Biochemist: The target is a PIN domain-containing protein from Cyanophyceae: MKRLIDSCILIDHFNGITQATVYLKAHRDESYISVITKAEVLIGFDDDNSFEKAGELLSHFPLIDLDVNITDLVIQIRREQIKKKATKQPNKKVIQWKLPDAIQAAIALYYNLKLVTRNTQDFDLNQHPFIEIPYTI

The starting nanobody, numbered sequentially, is: QVQLQESGGGLVQAGGSLRLSCAASGSTIDEFNSTWYRQAPGKQREWVATMYEDESIFYASSVEGRFTLSRDNAKNTVYLQMNSLKPEDTAVYYCNLGNKDDNYWGQGTQVTVSS

The two are predicted to dock like this:
Amino acid sequence: MKRLIDSCILIDHFNGITQATVYLKAHRDESYISVITKAEVLIGFDDDNSFEKAGELLSHFPLIDLDVNITDLVIQIRREQIKKKATKQPNKKVIQWKLPDAIQAAIALYYNLKLVTRNTQDFDLNQHPFIEIPYTI
Amino acid sequence: QVQLQESGGGLVQAGGSLRLSCAASGSTIDEFNSTWYRQAPGKQREWVATMYEDESIFYASSVEGRFTLSRDNAKNTVYLQMNSLKPEDTAVYYCNLGNKDDNYWGQGTQVTVSS
């Protein structure tokens, strides 16, 4: 199964987290990034030299654009989540993805990718089988 | 050349059941994710359910608990068992086998659920 790397994994790598670096090296040939990941990672570099070095690293990943098919899937899933929250179940937490997370999930679903992330607040392995949690910190 | 043929659609009363089949030729289904989509007249195509290569399944919220996705590798066929059908399930159902590089579609099978 090919992988979609979420921003937090790349941010961990740039912050010197060994588990992220090991994971990225082990899976280099099967990993994609999205335009969302590229944007979220690179806006965090305010030094031009660091920005250019990070951009060079990210250029080694095949980049996935956002298109109408992904957008329509985001719309469907988010509308279903909103409707579920509006039903009469006040004692249960209803998952509501923020837009960047919904886009990443939709890309993984549409392209048959595992979304590699540490975000366990919004993603649950039992409900979201397209998720891979590569390590804990 | 991979080809997909859906079957099992038809007319059914609300509360009824149907089983859709998607028979593949030209490749084995366990090399892909298996997805069902549906489209009602005048509406956008809707994702229904996806089975991943490891056989884990993700369902759209509107069908979870009522529909069951499965496969038979010996028959090279994917199944969608649809129970407790509702009029809003009326659509053409499309089978999809795919990954990032390859994407194959069937021609669709009509499901009509009457009140």

Structural biologist: All the structures and binding outcomes here are computed predictions, not measurements.

Biochemist: The first trial is G98→R in CDR3, where glycine only grazes target N112. Is predicted binding gained or reduced?

Structural biologist: Gained, by a wide margin. The arginine rests against target Y110 and hydrogen-bonds to it, while binder N33 gains a bond to that tyrosine's backbone. The long side chain probably spans a gap that glycine leaves open. This becomes the working design.

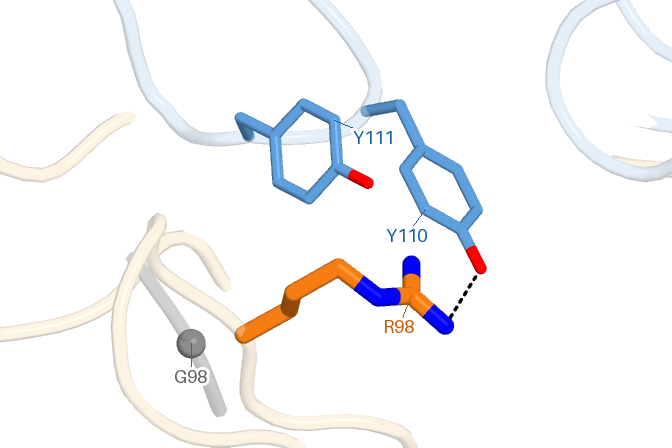
G98→R beside target Y110 and Y111, with the old residue gray, the new one orange and the target blue. These views use one predicted model apiece and draw its polar contacts as dashes; the discussion ignores those that don't recur across predictions.

Biochemist: Suppose I order R98→Y, replacing that arginine on target Y110. Should it bind better or worse than the working design?

Structural biologist: Much worse, by prediction. Tyrosine finds no lasting partner, the binder shifts, and its N33 loses bonds to the target backbone. A rigid ring apparently cannot reproduce arginine's flexible reach.

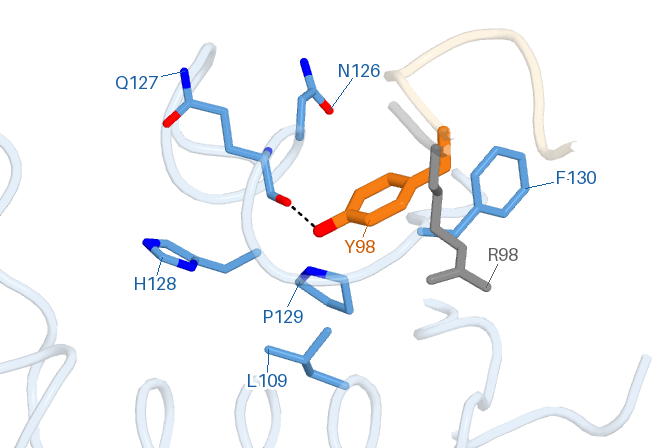
R98→Y, superimposed, with target L109, H128 and F130.

Biochemist: R98→G removes the side chain on target Y110, and K100→R changes a CDR3 lysine lying against target Y32, I64 and Y111. Is the pair positive, negative or null for affinity?

Structural biologist: Strongly negative, the prediction says. Binder R100 touches target K2, Y32, Y111 and L113, but G98 merely brushes target N112, and binder N33 again loses its bonds. Arginine at 100 seems no substitute for arginine at 98.

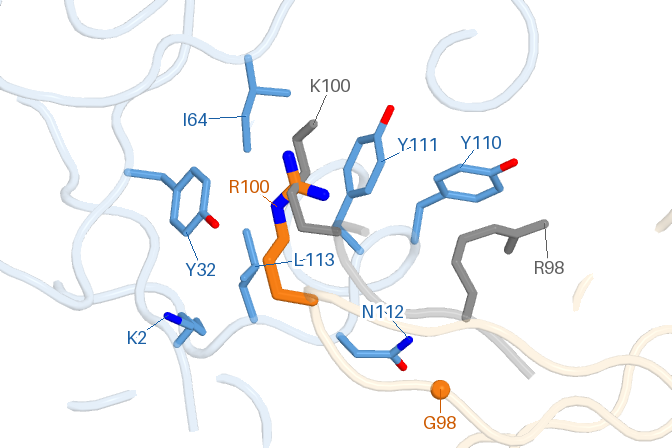
R98→G and K100→R with target Y32, Y110 and Y111.

Biochemist: In CDR2, Y52 sits among target M1, A108, L109, N112 and F130. Is Y52→F predicted to be an improvement?

Structural biologist: No, a large step backward. The binder docks differently, with the ring against target L109, Q127, H128 and F130. Only a hydroxyl is removed, and the contacts don't explain why that costs so much.

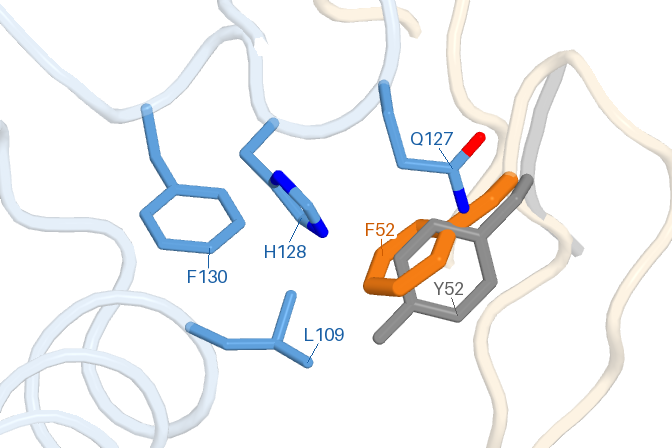
Y52→F, superimposed, with target L109, Q127, H128 and F130.

Biochemist: Take Y52→F at that same site together with F58→Y, changing a CDR2 ring that touches target W97, L109, H128 and F130. Should we expect improvement?

Structural biologist: Yes, improvement is expected. Binder F52 keeps the tyrosine's neighbours, Y58 keeps all but target W97, and binder E53 gains a hydrogen bond to the target's M1 backbone. Since Y52→F alone does poorly, the hydroxyl at 58 appears to rescue it, though no contact shows how. Both mutations join R98 in the working design.

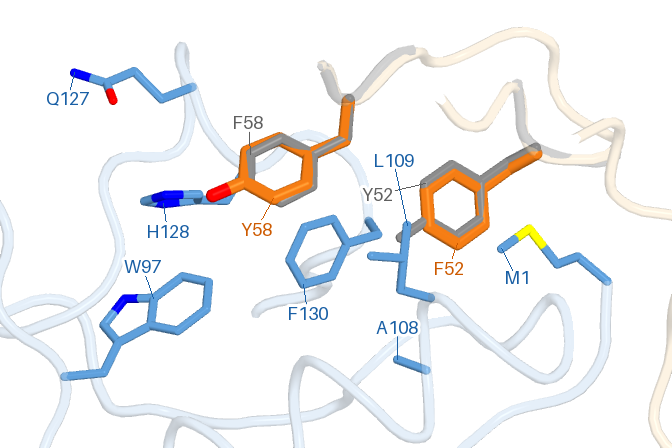
Y52→F and F58→Y with target M1, L109, H128 and F130.

Biochemist: F32 in CDR1 skims target N112, while E53 in CDR2 hydrogen-bonds to target N112 and the M1 backbone. How would F32→Y with E53→D change engagement?

Structural biologist: Predicted engagement stays about the same. The tyrosine remains peripheral, and the shorter aspartate keeps the bonds to target N112 but loses the one to M1, which suggests that bond is dispensable. Neither mutation is kept from this trial.

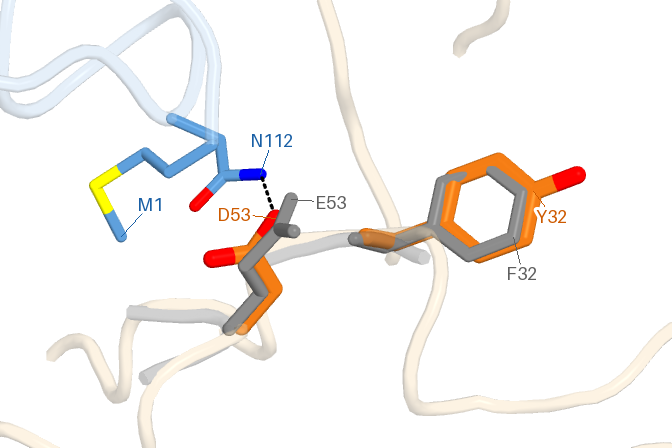
F32→Y and E53→D with target M1 and N112.

Biochemist: In CDR2, T50 touches target L109 and S56 touches target P129. Is binding gained or reduced with T50→W plus S56→W?

Structural biologist: Sharply reduced in the model. Binder W50 reaches target L73, L109 and Y110, and binder W56 reaches target L109, Q127, P129 and F130. However, binder W47 loses target L109 and binder F52 loses target A108. The two bulky rings may disturb packing that already fits.

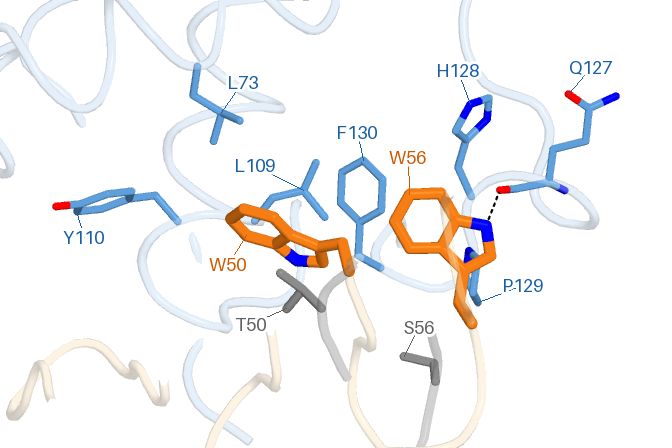
T50→W and S56→W with target L73, L109, P129 and F130.

Biochemist: E53→K reverses the charge beside target M1 and N112, and Y58→W enlarges the ring on target L109, H128 and F130. Would that variant bind better or worse?

Structural biologist: Predicted binding is far worse, and no reliable placement emerges. Either charge or bulk could be responsible, but this pair doesn't separate them.

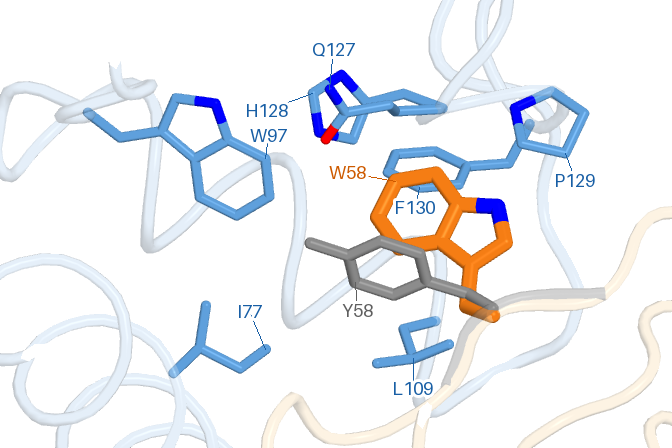
Y58→W, superimposed, with target W97, L109, H128 and F130.

Biochemist: N33 in CDR1 hydrogen-bonds to the backbone of target L109 and Y110, and binder K100 lies on target Y32, I64 and Y111. How do you rate N33→I with K100→L for affinity?

Structural biologist: Very negative, as modelled. The binder slides, taking I33 to target P129 and F130, and L100 to target K114, P129 and E132. Isoleucine's side chain cannot make asparagine's hydrogen bonds, which may contribute, though the leucine could matter too.

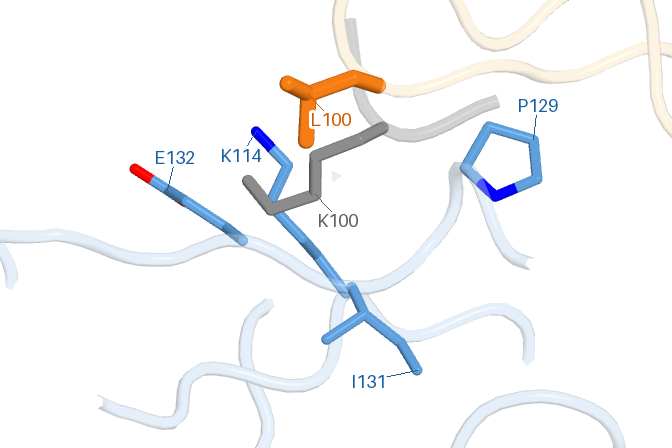
K100→L, superimposed, with target K114, P129 and E132.

Biochemist: Binder T50 leans on target L109, and binder R98 on target Y110 and Y111. Is T50→I with R98→Y predicted to improve on the working design?

Structural biologist: No, it falls far behind, without a trustworthy docking arrangement. R98→Y is already damaging alone, so it is the likelier cause, and the isoleucine's own effect is unknown.

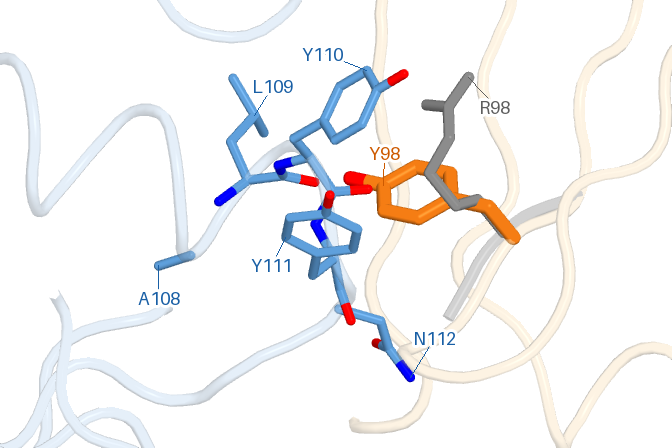
R98→Y, superimposed, with target Y110, Y111 and N112.

Biochemist: Y58→F alters the ring on target L109, H128 and F130, and K100→R the lysine on target Y32, I64 and Y111. Should the binder improve?

Structural biologist: No, expect a steep decline. It adopts another orientation, with F58 on target Q76, I77 and E80, and R100 making only glancing contact. This restores the F52 and F58 pairing that fared badly earlier, a plausible cause, although the arginine may contribute.

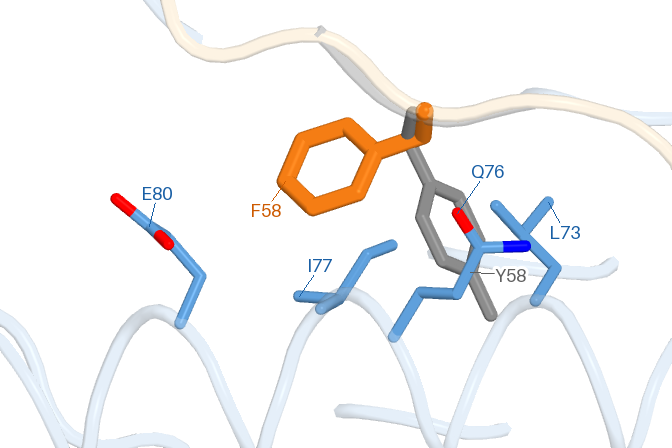
Y58→F, superimposed, with target Q76, I77 and E80.

Biochemist: Binder F32 hardly reaches target N112, and binder S56 rests on target P129. What would F32→N with S56→M do to engagement?

Structural biologist: It weakens greatly in the prediction. The binder sits differently, with M56 against target E80 and N32 lacking a steady partner. Methionine may be too long for the original site, but I can't separate that from losing the ring at 32.

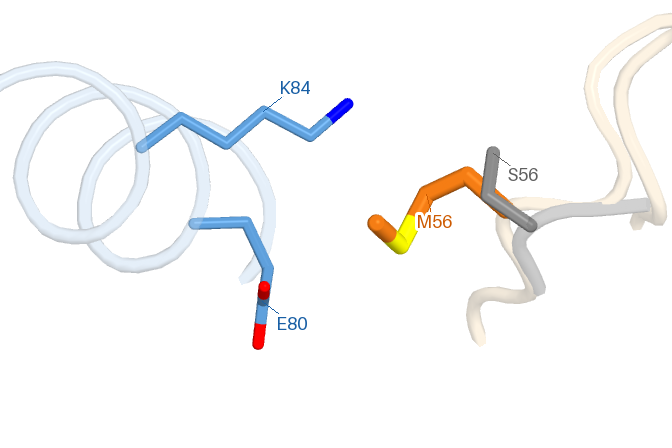
S56→M, superimposed, with target E80 and K84.

Biochemist: And S56→G alone, removing the side chain on target P129? Is binding gained or reduced?

Structural biologist: Predicted binding is heavily reduced, and the binder's position becomes uncertain. Glycine gives up a small contact and frees the backbone, so serine may help hold CDR2 in shape.

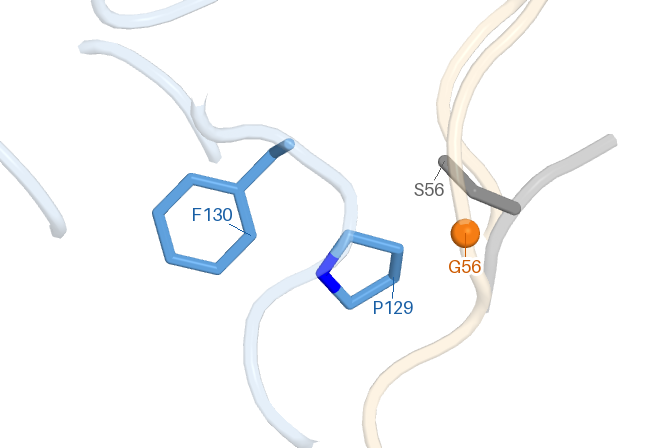
S56→G, superimposed, with target P129 and F130.

Biochemist: I'm considering F32→Y with F52→W. The first ring grazes target N112, and the second lies among target M1, A108, L109, N112 and F130. Better or worse?

Structural biologist: Better; predicted binding improves. Tryptophan keeps those neighbours, adds target L113, and hydrogen-bonds to the backbone at A108 and L113. Binder S56 also gains a bond to the target's P129 backbone, while binder Y32 stays marginal. An indole offers both a broad surface and an NH donor, plausibly suiting this hydrophobic site edged with backbone groups, though neither mutation is tested alone. Both enter the working design.

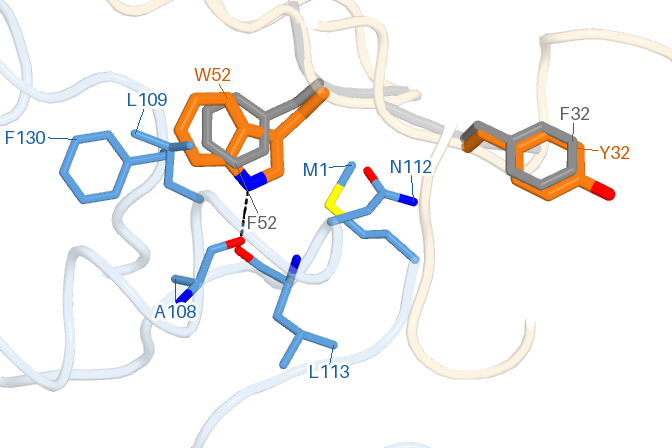
F32→Y and F52→W with target A108, L109, N112 and L113.

Biochemist: Binder N33 bonds to the backbone of target L109 and Y110, and binder E53 touches target M1 and bonds to N112. Is N33→P with E53→Y positive, negative or null?

Structural biologist: Strongly negative for predicted affinity. Proline only touches target N112, tyrosine only target M1, and binder W52 loses its bond to target A108. The likely cost is the loss of several neighbouring hydrogen bonds at once.

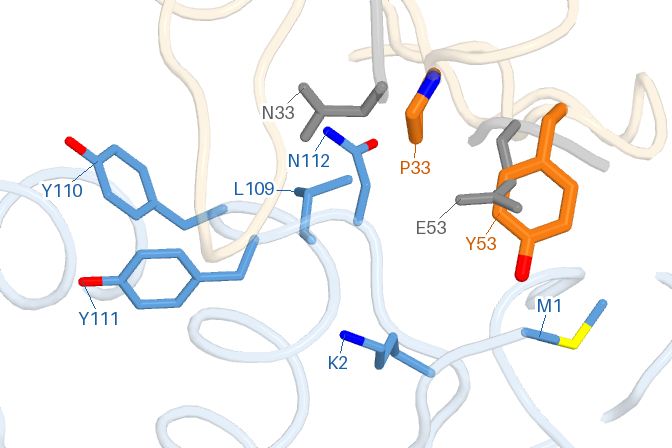
N33→P and E53→Y with target M1, L109, Y110 and N112.

Biochemist: N33→S shortens that same partner of the target backbone, and W52→V removes the ring bonded to target A108 and L113. Is an improvement predicted?

Structural biologist: No, a major setback. The docking changes, leaving S33 just brushing target P129 and the valine without a stable contact. Valine probably cannot fill the aromatic site, and serine may fall short of the backbone.

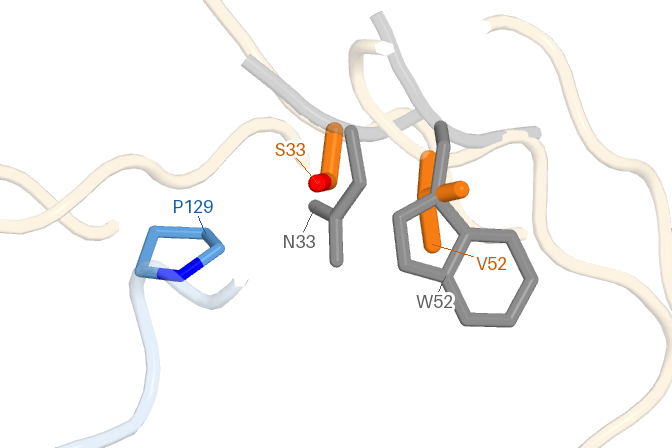
N33→S and W52→V, superimposed, with target P129.

Biochemist: N33→L replaces the amide bonded to target L109 and Y110, while K100→V shortens the side chain on target Y32, I64 and Y111. Should we expect a gain?

Structural biologist: No, expect a large decline, with no dependable arrangement to inspect. Leucine resembles asparagine in size but lacks its polar groups, and valine lacks lysine's reach. Either loss might be enough.

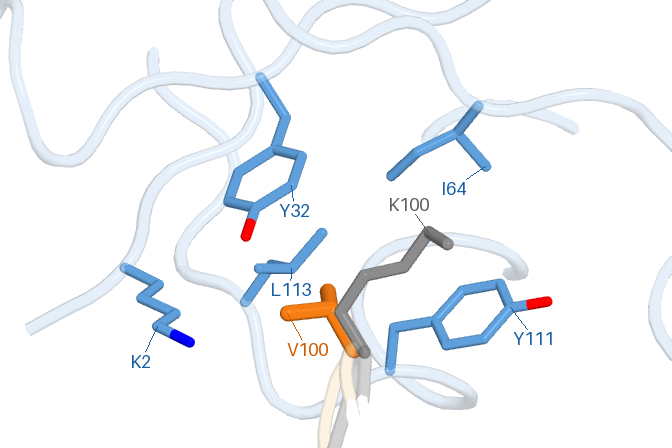
K100→V with target Y32, I64 and Y111.

Biochemist: Binder Y58 now contacts target W97, H128 and F130, while N99 in CDR3 lightly touches target Y111 and N112. How would Y58→F with N99→R change engagement?

Structural biologist: Modelled engagement is much weaker, and the binder cannot be placed with confidence. That fits a role for the hydroxyl at 58, but a long, charged residue at 99 could also disrupt CDR3.

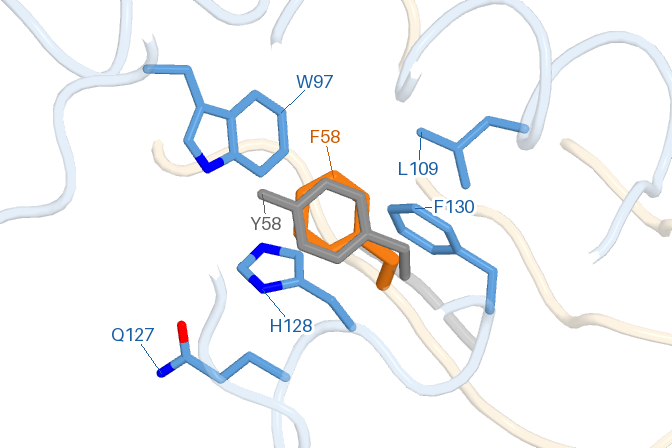
Y58→F with target W97, H128 and F130.

Biochemist: Which design comes out best overall?

Structural biologist: The one carrying F32→Y, Y52→W, F58→Y and G98→R relative to the start. It is predicted to bind far better, with a confidently modelled interface. Its sequence is: QVQLQESGGGLVQAGGSLRLSCAASGSTIDEYNSTWYRQAPGKQREWVATMWEDESIYYASSVEGRFTLSRDNAKNTVYLQMNSLKPEDTAVYYCNLRNKDDNYWGQGTQVTVSS

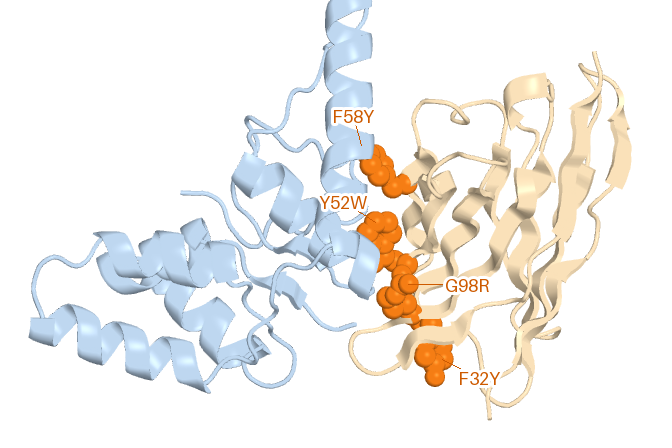
The final complex, with the target pale blue, the binder pale orange and the side chains that differ from the start as orange spheres.

Biochemist: So what does this target want from a binder?

Structural biologist: The predictions favor aromatic packing around target L109 and F130, surrounded by hydrogen bonds, many to the target backbone. On the binder, that means tryptophan at 52, tyrosine at 58 against target H128 and F130, and arginine at 98 reaching target Y110, the clearest single gain. They also favor keeping binder N33 for its bonds to the backbone, a small serine at 56 beside target P129, and an acidic residue at 53 beside target N112.

Around that core, binder W47 and T50 cover target L109, and binder K100 lies along target Y32, I64 and Y111. Binder D54 and E64 form salt bridges with target K114 and K84, respectively, though no trial tests them.

The predictions argue against glycine or tyrosine at binder position 98, glycine at 56, and phenylalanine at both 52 and 58. Bulkier residues at 50 or 56 and replacements at 33 or 100 also fare badly, but only paired mutations support those warnings.